# Antibody Fv against a Rap1a immunity protein domain-containing protein

The starting design was this Fv: VH: EVHLLESGGNLVQPGGSLRLSCAASGFDISDHNMSWVRQAPGKGLEWVSGVRKLSGYSDYADAVKGRFTITRDNSKNTLYLQMNSLRAEDTAIYYCAKGPGGKSISVIDSWGQGTLVTVSS VL: DIQMTQSPSSLSASVGDRVTITCQASQDISNDLAWYQQKPGKAPELRIYDASLLQTGVPSRFSGSGSGTDFTFTISSLQPEDIATYYCQQNRRRRYTFGPGTKVDIK

It sat on a mostly helical patch of its target, a Rap1a immunity protein domain-containing protein: MRAGIANEILRAACAATVALPLVSEAALAERADISNHAMLGKMDPDERYPFIAGIIEGIAYHRYKAGGKDSQAMNCVYDWFYDDAKAVDQIYESFAEFPDYPPASVIDALVSRKCGKQ

This is the structural model for those sequences.
Amino acid sequence: MRAGIANEILRAACAATVALPLVSEAALAERADISNHAMLGKMDPDERYPFIAGIIEGIAYHRYKAGGKDSQAMNCVYDWFYDDAKAVDQIYESFAEFPDYPPASVIDALVSRKCGKQ
Amino acid sequence: EVHLLESGGNLVQPGGSLRLSCAASGFDISDHNMSWVRQAPGKGLEWVSGVRKLSGYSDYADAVKGRFTITRDNSKNTLYLQMNSLRAEDTAIYYCAKGPGGKSISVIDSWGQGTLVTVSS
Amino acid sequence: DIQMTQSPSSLSASVGDRVTITCQASQDISNDLAWYQQKPGKAPELRIYDASLLQTGVPSRFSGSGSGTDFTFTISSLQPEDIATYYCQQNRRRRYTFGPGTKVDIK
Repeated sequence: MRAGIANEILRAACAATVALPLVSEAALAERADISNHAMLGKMDPDERYPFIAGIIEGIAYHRYKAGGKDSQAMNCVYDWFYDDAKAVDQIYESFAEFPDYPPASVIDALVSRKCGKQ
Repeated sequence: EVHLLESGGNLVQPGGSLRLSCAASGFDISDHNMSWVRQAPGKGLEWVSGVRKLSGYSDYADAVKGRFTITRDNSKNTLYLQMNSLRAEDTAIYYCAKGPGGKSISVIDSWGQGTLVTVSS
Repeated sequence: DIQMTQSPSSLSASVGDRVTITCQASQDISNDLAWYQQKPGKAPELRIYDASLLQTGVPSRFSGSGSGTDFTFTISSLQPEDIATYYCQQNRRRRYTFGPGTKVDIK
């Protein structure tokens, strides 16, 4: 079955759970209910780019460590986010399309489409 | 009706500063990717700087990074370019440039008339 | 940064001629290419986006094609008002780059 963006968002939430081993599955389920709409509504506009850049840095580093110091997996994320003219707009457009999903799960789904699954 | 009006171009000595303004009307600049593009006399087009809709992310061409700052004031519907440490090679017509508002690629669908910046002794 | 080249640097053609301009990117930009027309003394104007799509109000004699690294802009029947310099521009990477331009004149 081909994964759509919604399916990739759900997998990203599970992947985020693996990337944060200090947090129980129950605690992550509660945090997974936190919507990007609610979180973005609390931000000043100038906080929006640093917010997603921080998430990207976490995802990139996770791919590096989880892949056994896989620099290529990490660099794919960096090359997409920091160099692709559409990446930032795609992230915020996807937040608008999937307002009830956590920001990290939306971003990880986009990263998986661009850079492959881990 | 979309309109972009640049102002603030002037004659300035090397090392000087200028601030360019682009007054926008007919659309809300916060909904569009906005940029500055320059053209030296007799030369081609060069992208200088841009600010992204939604995120507010700004980026710069290598030639101007650290010297120029792009900002926007959404309440005045105005885009700015602060230019410091100006050099002779910054001499150009500076265009204000607007991207489309929807889910679209990063093209420039509207241009201002330009404002001339001359940097010479 | 992506380097863009254009060929030819200039051309002269007769009214009614088919004019072809090429643009090459230093790396794959998919179809993230635009074409601008700049008439003498004027600001540039968008003609083609996404390599092949006409901007609203652009005459049908203008067309674009290509993907990847090689792109073509065509005027099927050159008119006097088409005297201009034509620029390609990649918008795949954040730091947009323009081609050096192709000046089109009438014989």

CDR-H2 lay against target Tyr49, Asp89 and Tyr92, while CDR-L3 followed the target backbone from Tyr82 to Ala85. Binder residues are marked VH or VL and numbered sequentially along each chain; unmarked residues are the target's. All structures and binding effects were computed, not measured. Each candidate was compared with its parent, the best design so far.

(1) VH p.Lys103Ala + VL p.Arg93Lys + VL p.Arg94Lys. VH Lys103 and VL Arg93 had formed salt bridges with Glu97 and Asp83, respectively, and VL Arg94 had hydrogen-bonded to the Tyr82 and Asp83 backbone. Predicted binding was reduced. No reliable pose emerged, leaving the cause unclear.

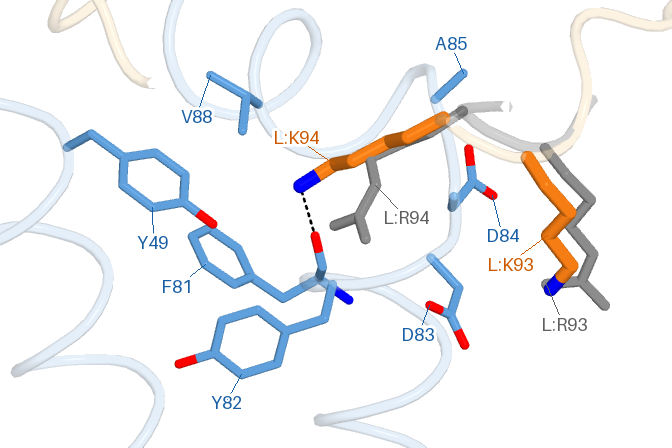
VL p.Arg93Lys + VL p.Arg94Lys, with old side chains gray, new ones orange, and target residues, including Tyr82 and Asp83, blue. Throughout, dashed lines are the polar contacts of just the one model drawn; some don't hold up in repeat predictions, and the text doesn't count them.

(2) VH p.Arg52Asn + VH p.Leu54Tyr + VH p.Tyr57His. VH Arg52 had bonded to Ala85 and Asp89, VH Leu54 had touched Arg48 and Tyr92, and VH Tyr57 had rested on Tyr49. Predicted binding improved greatly, and this became the parent. VH Asn52 touched Val88 and hydrogen-bonded to Asp89, while VH His57 stayed on Tyr49. VH Tyr54 spanned Asp89, Tyr92 and Glu93, hydrogen-bonding to the last. This wider coverage of the helix probably helped, though no swap was isolated.

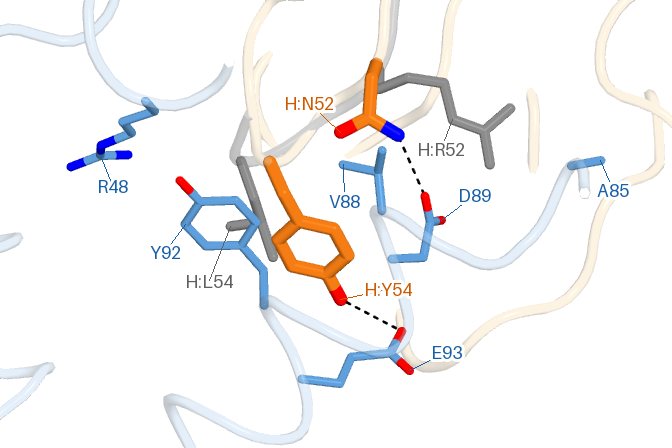
VH p.Arg52Asn + VH p.Leu54Tyr near target Asp89, Tyr92 and Glu93.

(3) VH p.Ser106Ile + VL p.Arg92Lys + VL p.Arg93Lys. VH Ser106 had grazed Ala85 and Lys86, VL Arg92 had paired backbones with Ala85 near the like-charged Lys114, and VL Arg93 had touched Asp83. The set was computed to be favorable and carried forward. VH Ile106 packed against Lys86, and VL Lys92 added a salt bridge to Asp84; either may have contributed.

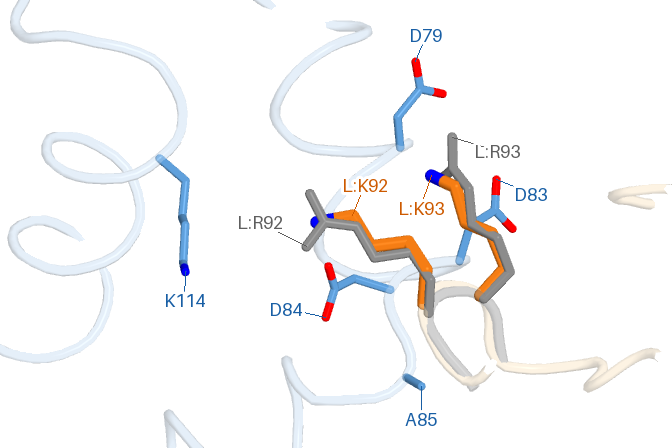
VL p.Arg92Lys + VL p.Arg93Lys near target Asp83, Asp84 and Lys114.

(4) VH p.Ser55Phe + VH p.Ile106Trp + VL p.Lys93Met. The old residues had contacted Tyr49, Lys86 and Asp83, respectively. Predicted binding was sharply reduced. The Fv could not be placed with confidence; crowding by the two large rings was one possible cause.

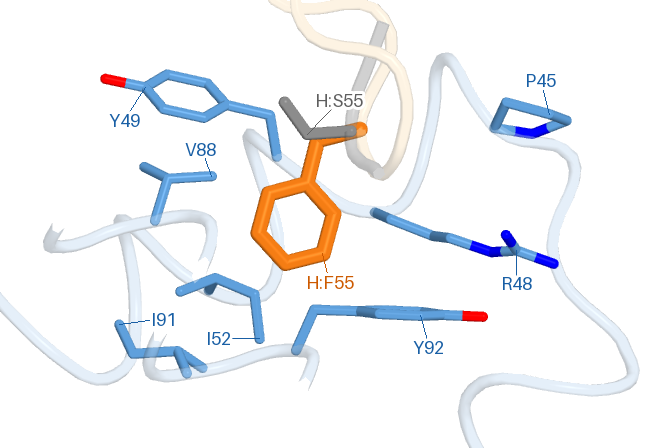
VH p.Ser55Phe near target Arg48, Tyr49 and Tyr92.

(5) VL p.Asp32Trp. The aspartate had formed a salt bridge with Lys86. The swap was computed to be unfavorable. Tryptophan lay against Asp84 and Lys86, and VL Arg94 lost a hydrogen bond to the Phe81 backbone. Added packing apparently did not repay the lost charge pair.

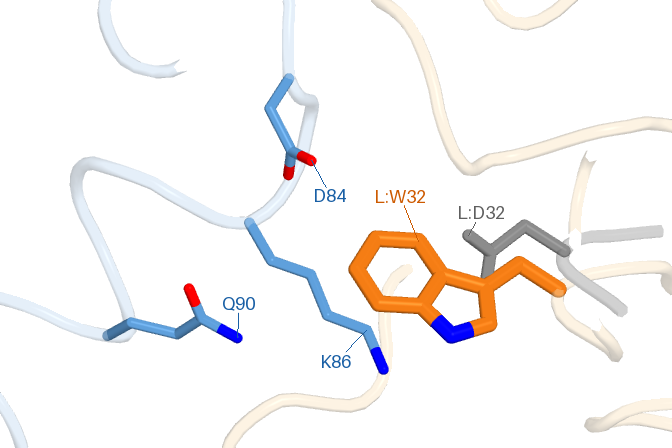
VL p.Asp32Trp near target Asp84 and Lys86.

(6) VH p.Tyr54Leu. The tyrosine had covered Asp89, Tyr92 and Glu93, hydrogen-bonding to Glu93 and, through its backbone, Arg48. This reversion greatly reduced predicted binding. Leucine kept only the Asp89 and Tyr92 packing, and VH Asn33 lost its bond to Asp89. Tyrosine's reach and hydroxyl both seemed to matter.

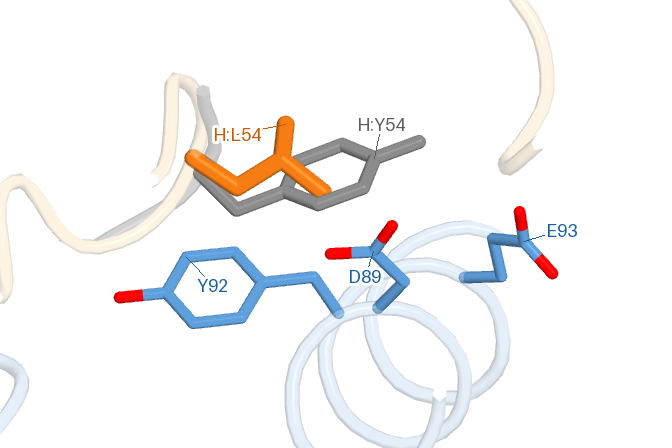
VH p.Tyr54Leu near target Asp89, Tyr92 and Glu93.

(7) VH p.Tyr54Phe + VH p.Ser55Gly + VH p.Ile106Val. VH Tyr54 had bonded to Arg48 and Glu93, VH Ser55 had touched Tyr49, and VH Ile106 had touched Lys86. The computed effect was strongly unfavorable. VH Phe54 lay on Val88, Asp89 and Tyr92 without either bond, VH Gly55 only brushed the target, and VH Asn52 released Asp89. The missing tyrosine hydroxyl was a plausible but unisolated cause.

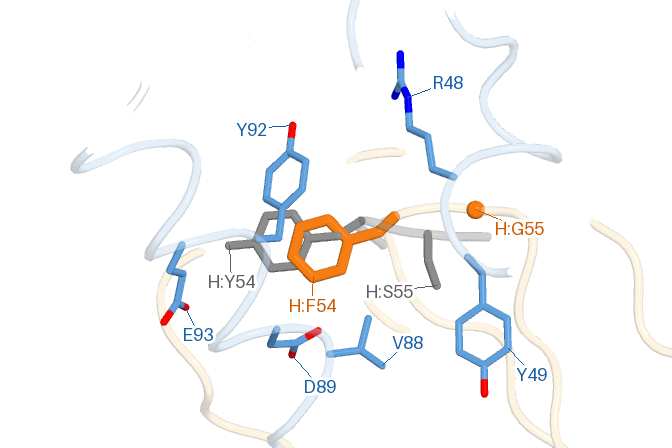
VH p.Tyr54Phe + VH p.Ser55Gly near target Tyr49, Tyr92 and Glu93.

(8) VH p.Lys103Tyr + VL p.Lys92Tyr + VL p.Arg94Trp. VH Lys103 had touched Glu93, VL Lys92 had paired with Asp84, and VL Arg94 had bonded to the backbone from Phe81 to Asp83. Predicted binding was much reduced. No dependable pose was found, but trading three positive charges for aromatics may have suited this acidic surface poorly.

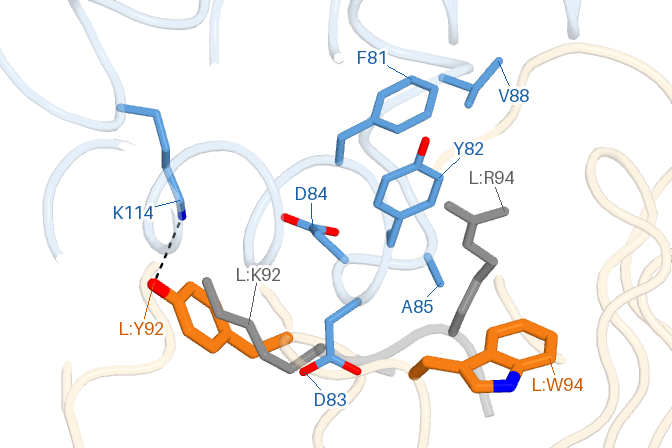
VL p.Lys92Tyr + VL p.Arg94Trp near target Tyr82, Asp83 and Asp84.

(9) VH p.Tyr54Lys + VH p.Ser55Glu + VL p.Arg94His. VH Tyr54 had spanned Asp89 to Glu93, VH Ser55 had met Tyr49, and VL Arg94 had held the target backbone. A large reduction in predicted binding followed. VH Lys54 retained only Tyr92, and VL His94 lost the Phe81 and Tyr82 bonds, probably weakening both contact patches.

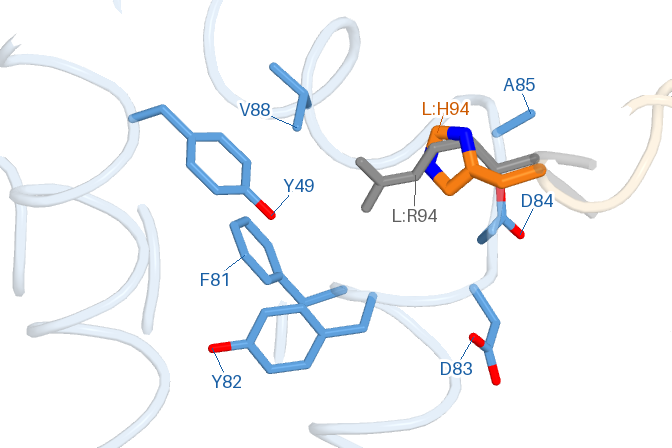
VL p.Arg94His near target Phe81, Tyr82 and Asp83.

(10) VH p.Lys103Leu + VL p.Lys93Ser + VL p.Arg94Thr. The lysines had rested on Glu93 and Asp83, and the arginine had bonded to Phe81, Tyr82 and Asp83. The combination was computed to be highly unfavorable. VL Ser93 gained a hydrogen bond to Asp83, but VL Thr94 reached neither Phe81 nor Tyr82, and VL Tyr96 left Ala85. Lost reach and charge were likely factors.

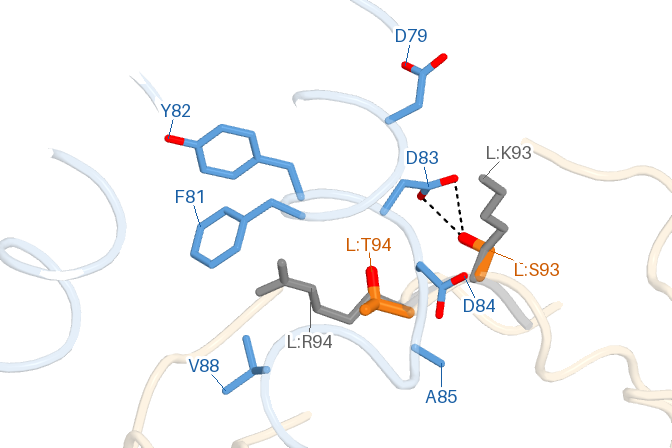
VL p.Lys93Ser + VL p.Arg94Thr near target Tyr82, Asp83 and Ala85.

(11) VH p.Ser55Thr. The serine had packed against Tyr49 alone. Predicted binding improved, making this the parent. Threonine touched Arg48, Tyr49 and Tyr92, suggesting that one extra methyl group filled a small space between the helices.

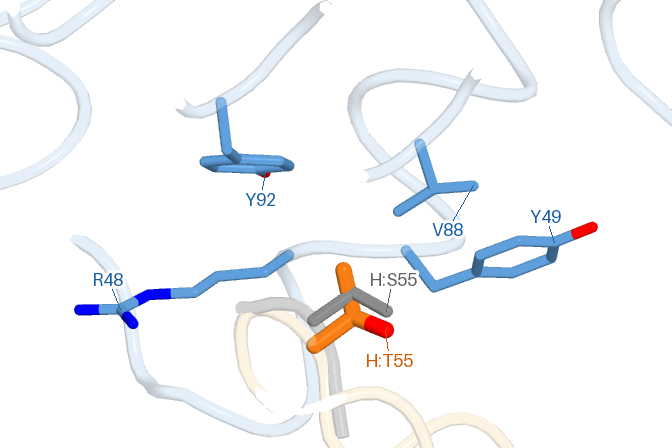
VH p.Ser55Thr near target Arg48, Tyr49 and Tyr92.

(12) VH p.Ile105Leu. The isoleucine had made no lasting target contact. Predicted binding was essentially unchanged, and the parent stayed. Leucine made none either. VL Lys92 lost its salt bridge to Asp84, suggesting that pairing was dispensable.

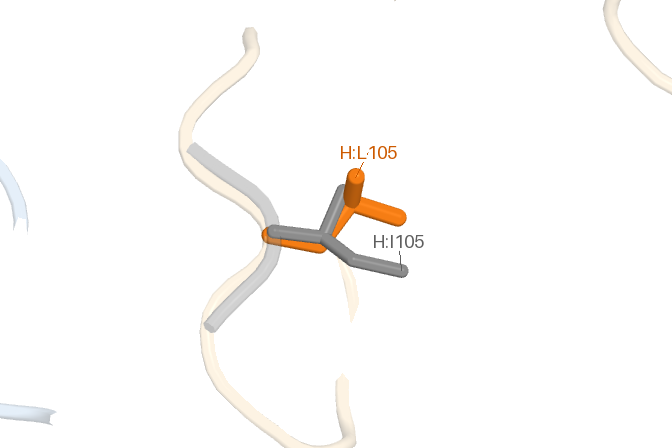
VH p.Ile105Leu, with no target residue close enough to draw.

(13) VH p.Lys103Ala + VL p.Arg94Lys + VL p.Tyr96Phe. VH Lys103 had touched Glu93, VL Arg94 had bonded to Tyr82 and Asp83, and VL Tyr96 had touched Ala85. Predicted binding remained about level, so the parent was retained. VH Ala103 and VL Phe96 kept those contacts. VL Lys94 kept the Asp83 backbone bond and lay along Tyr82 to Asp84, apparently standing in for arginine. The contacts did not explain why candidate 1, sharing two swaps, had fared worse.

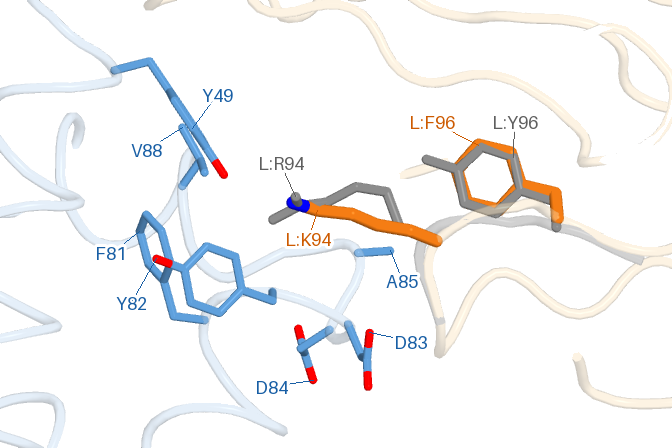
VL p.Arg94Lys + VL p.Tyr96Phe near target Tyr82, Asp83 and Ala85.

(14) VH p.Asn33Phe + VH p.Thr55Leu + VH p.Ser104Glu. VH Asn33 and VH Ser104 had hydrogen-bonded to Asp89 and Glu93, respectively, and VH Thr55 had nestled among Arg48, Tyr49 and Tyr92. Predicted binding was greatly reduced. VH Phe33 and VH Glu104 found no stable partner, VH Leu55 touched Pro45 instead, and VH Tyr54 lost both hydrogen bonds. Excess bulk and repulsion from Glu93 may have contributed.

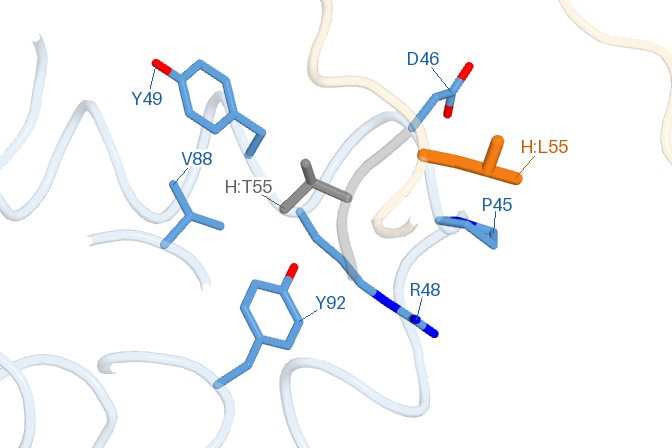
VH p.Thr55Leu near target Pro45, Arg48 and Tyr49.

(15) VH p.Asn52Gly + VH p.His57Tyr + VH p.Ser104Tyr. VH Asn52 had bonded to Asp89, VH His57 had rested on Tyr49, and VH Ser104 had bonded to Glu93. The swaps were computed to be very unfavorable. VH Gly52 lost contact, VH Tyr57 stayed on Tyr49, and VH Tyr104 merely lay against Gln90 and Glu93. Losing hydrogen bonds to both acids was the likely cost.

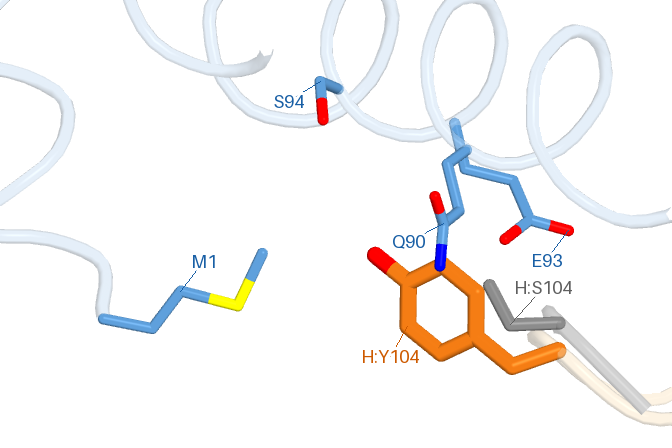
VH p.Ser104Tyr near target Gln90 and Glu93.

The best design overall was candidate 11: VH: EVHLLESGGNLVQPGGSLRLSCAASGFDISDHNMSWVRQAPGKGLEWVSGVNKYTGHSDYADAVKGRFTITRDNSKNTLYLQMNSLRAEDTAIYYCAKGPGGKSIIVIDSWGQGTLVTVSS VL: DIQMTQSPSSLSASVGDRVTITCQASQDISNDLAWYQQKPGKAPELRIYDASLLQTGVPSRFSGSGSGTDFTFTISSLQPEDIATYYCQQNKKRRYTFGPGTKVDIK

It carried VH p.Arg52Asn + VH p.Leu54Tyr + VH p.Ser55Thr + VH p.Tyr57His + VH p.Ser106Ile + VL p.Arg92Lys + VL p.Arg93Lys. Its interface was modelled confidently, and predicted binding was greatly improved over the start.

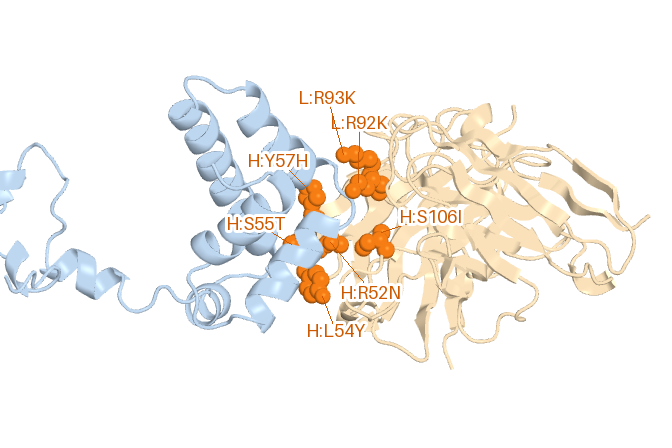
The final complex, with the target pale blue, the binder pale orange and changed side chains as orange spheres.

The predictions favored a binder that offered hydrogen bonds to Asp89 and Glu93 while packing against Tyr49 and Tyr92. Single swaps supported VH Tyr54 across the helix, the small, branched VH Thr55 between helices, and acidic VL Asp32 opposite Lys86. Combined swaps pointed, less firmly, to compact polar residues at VH 33, 52 and 104, a mid-sized hydrophobic residue at VH 106, and long, positive side chains at VL 92 to 94, beside Asp83 and Asp84. VH 103, VH 105 and VL 96 tolerated some change. The predictions argued against replacing VH Tyr54, and against combinations that put bulky residues at VH 55, removed hydrogen bonds to the target's acids, or stripped positive charge from CDR-L3.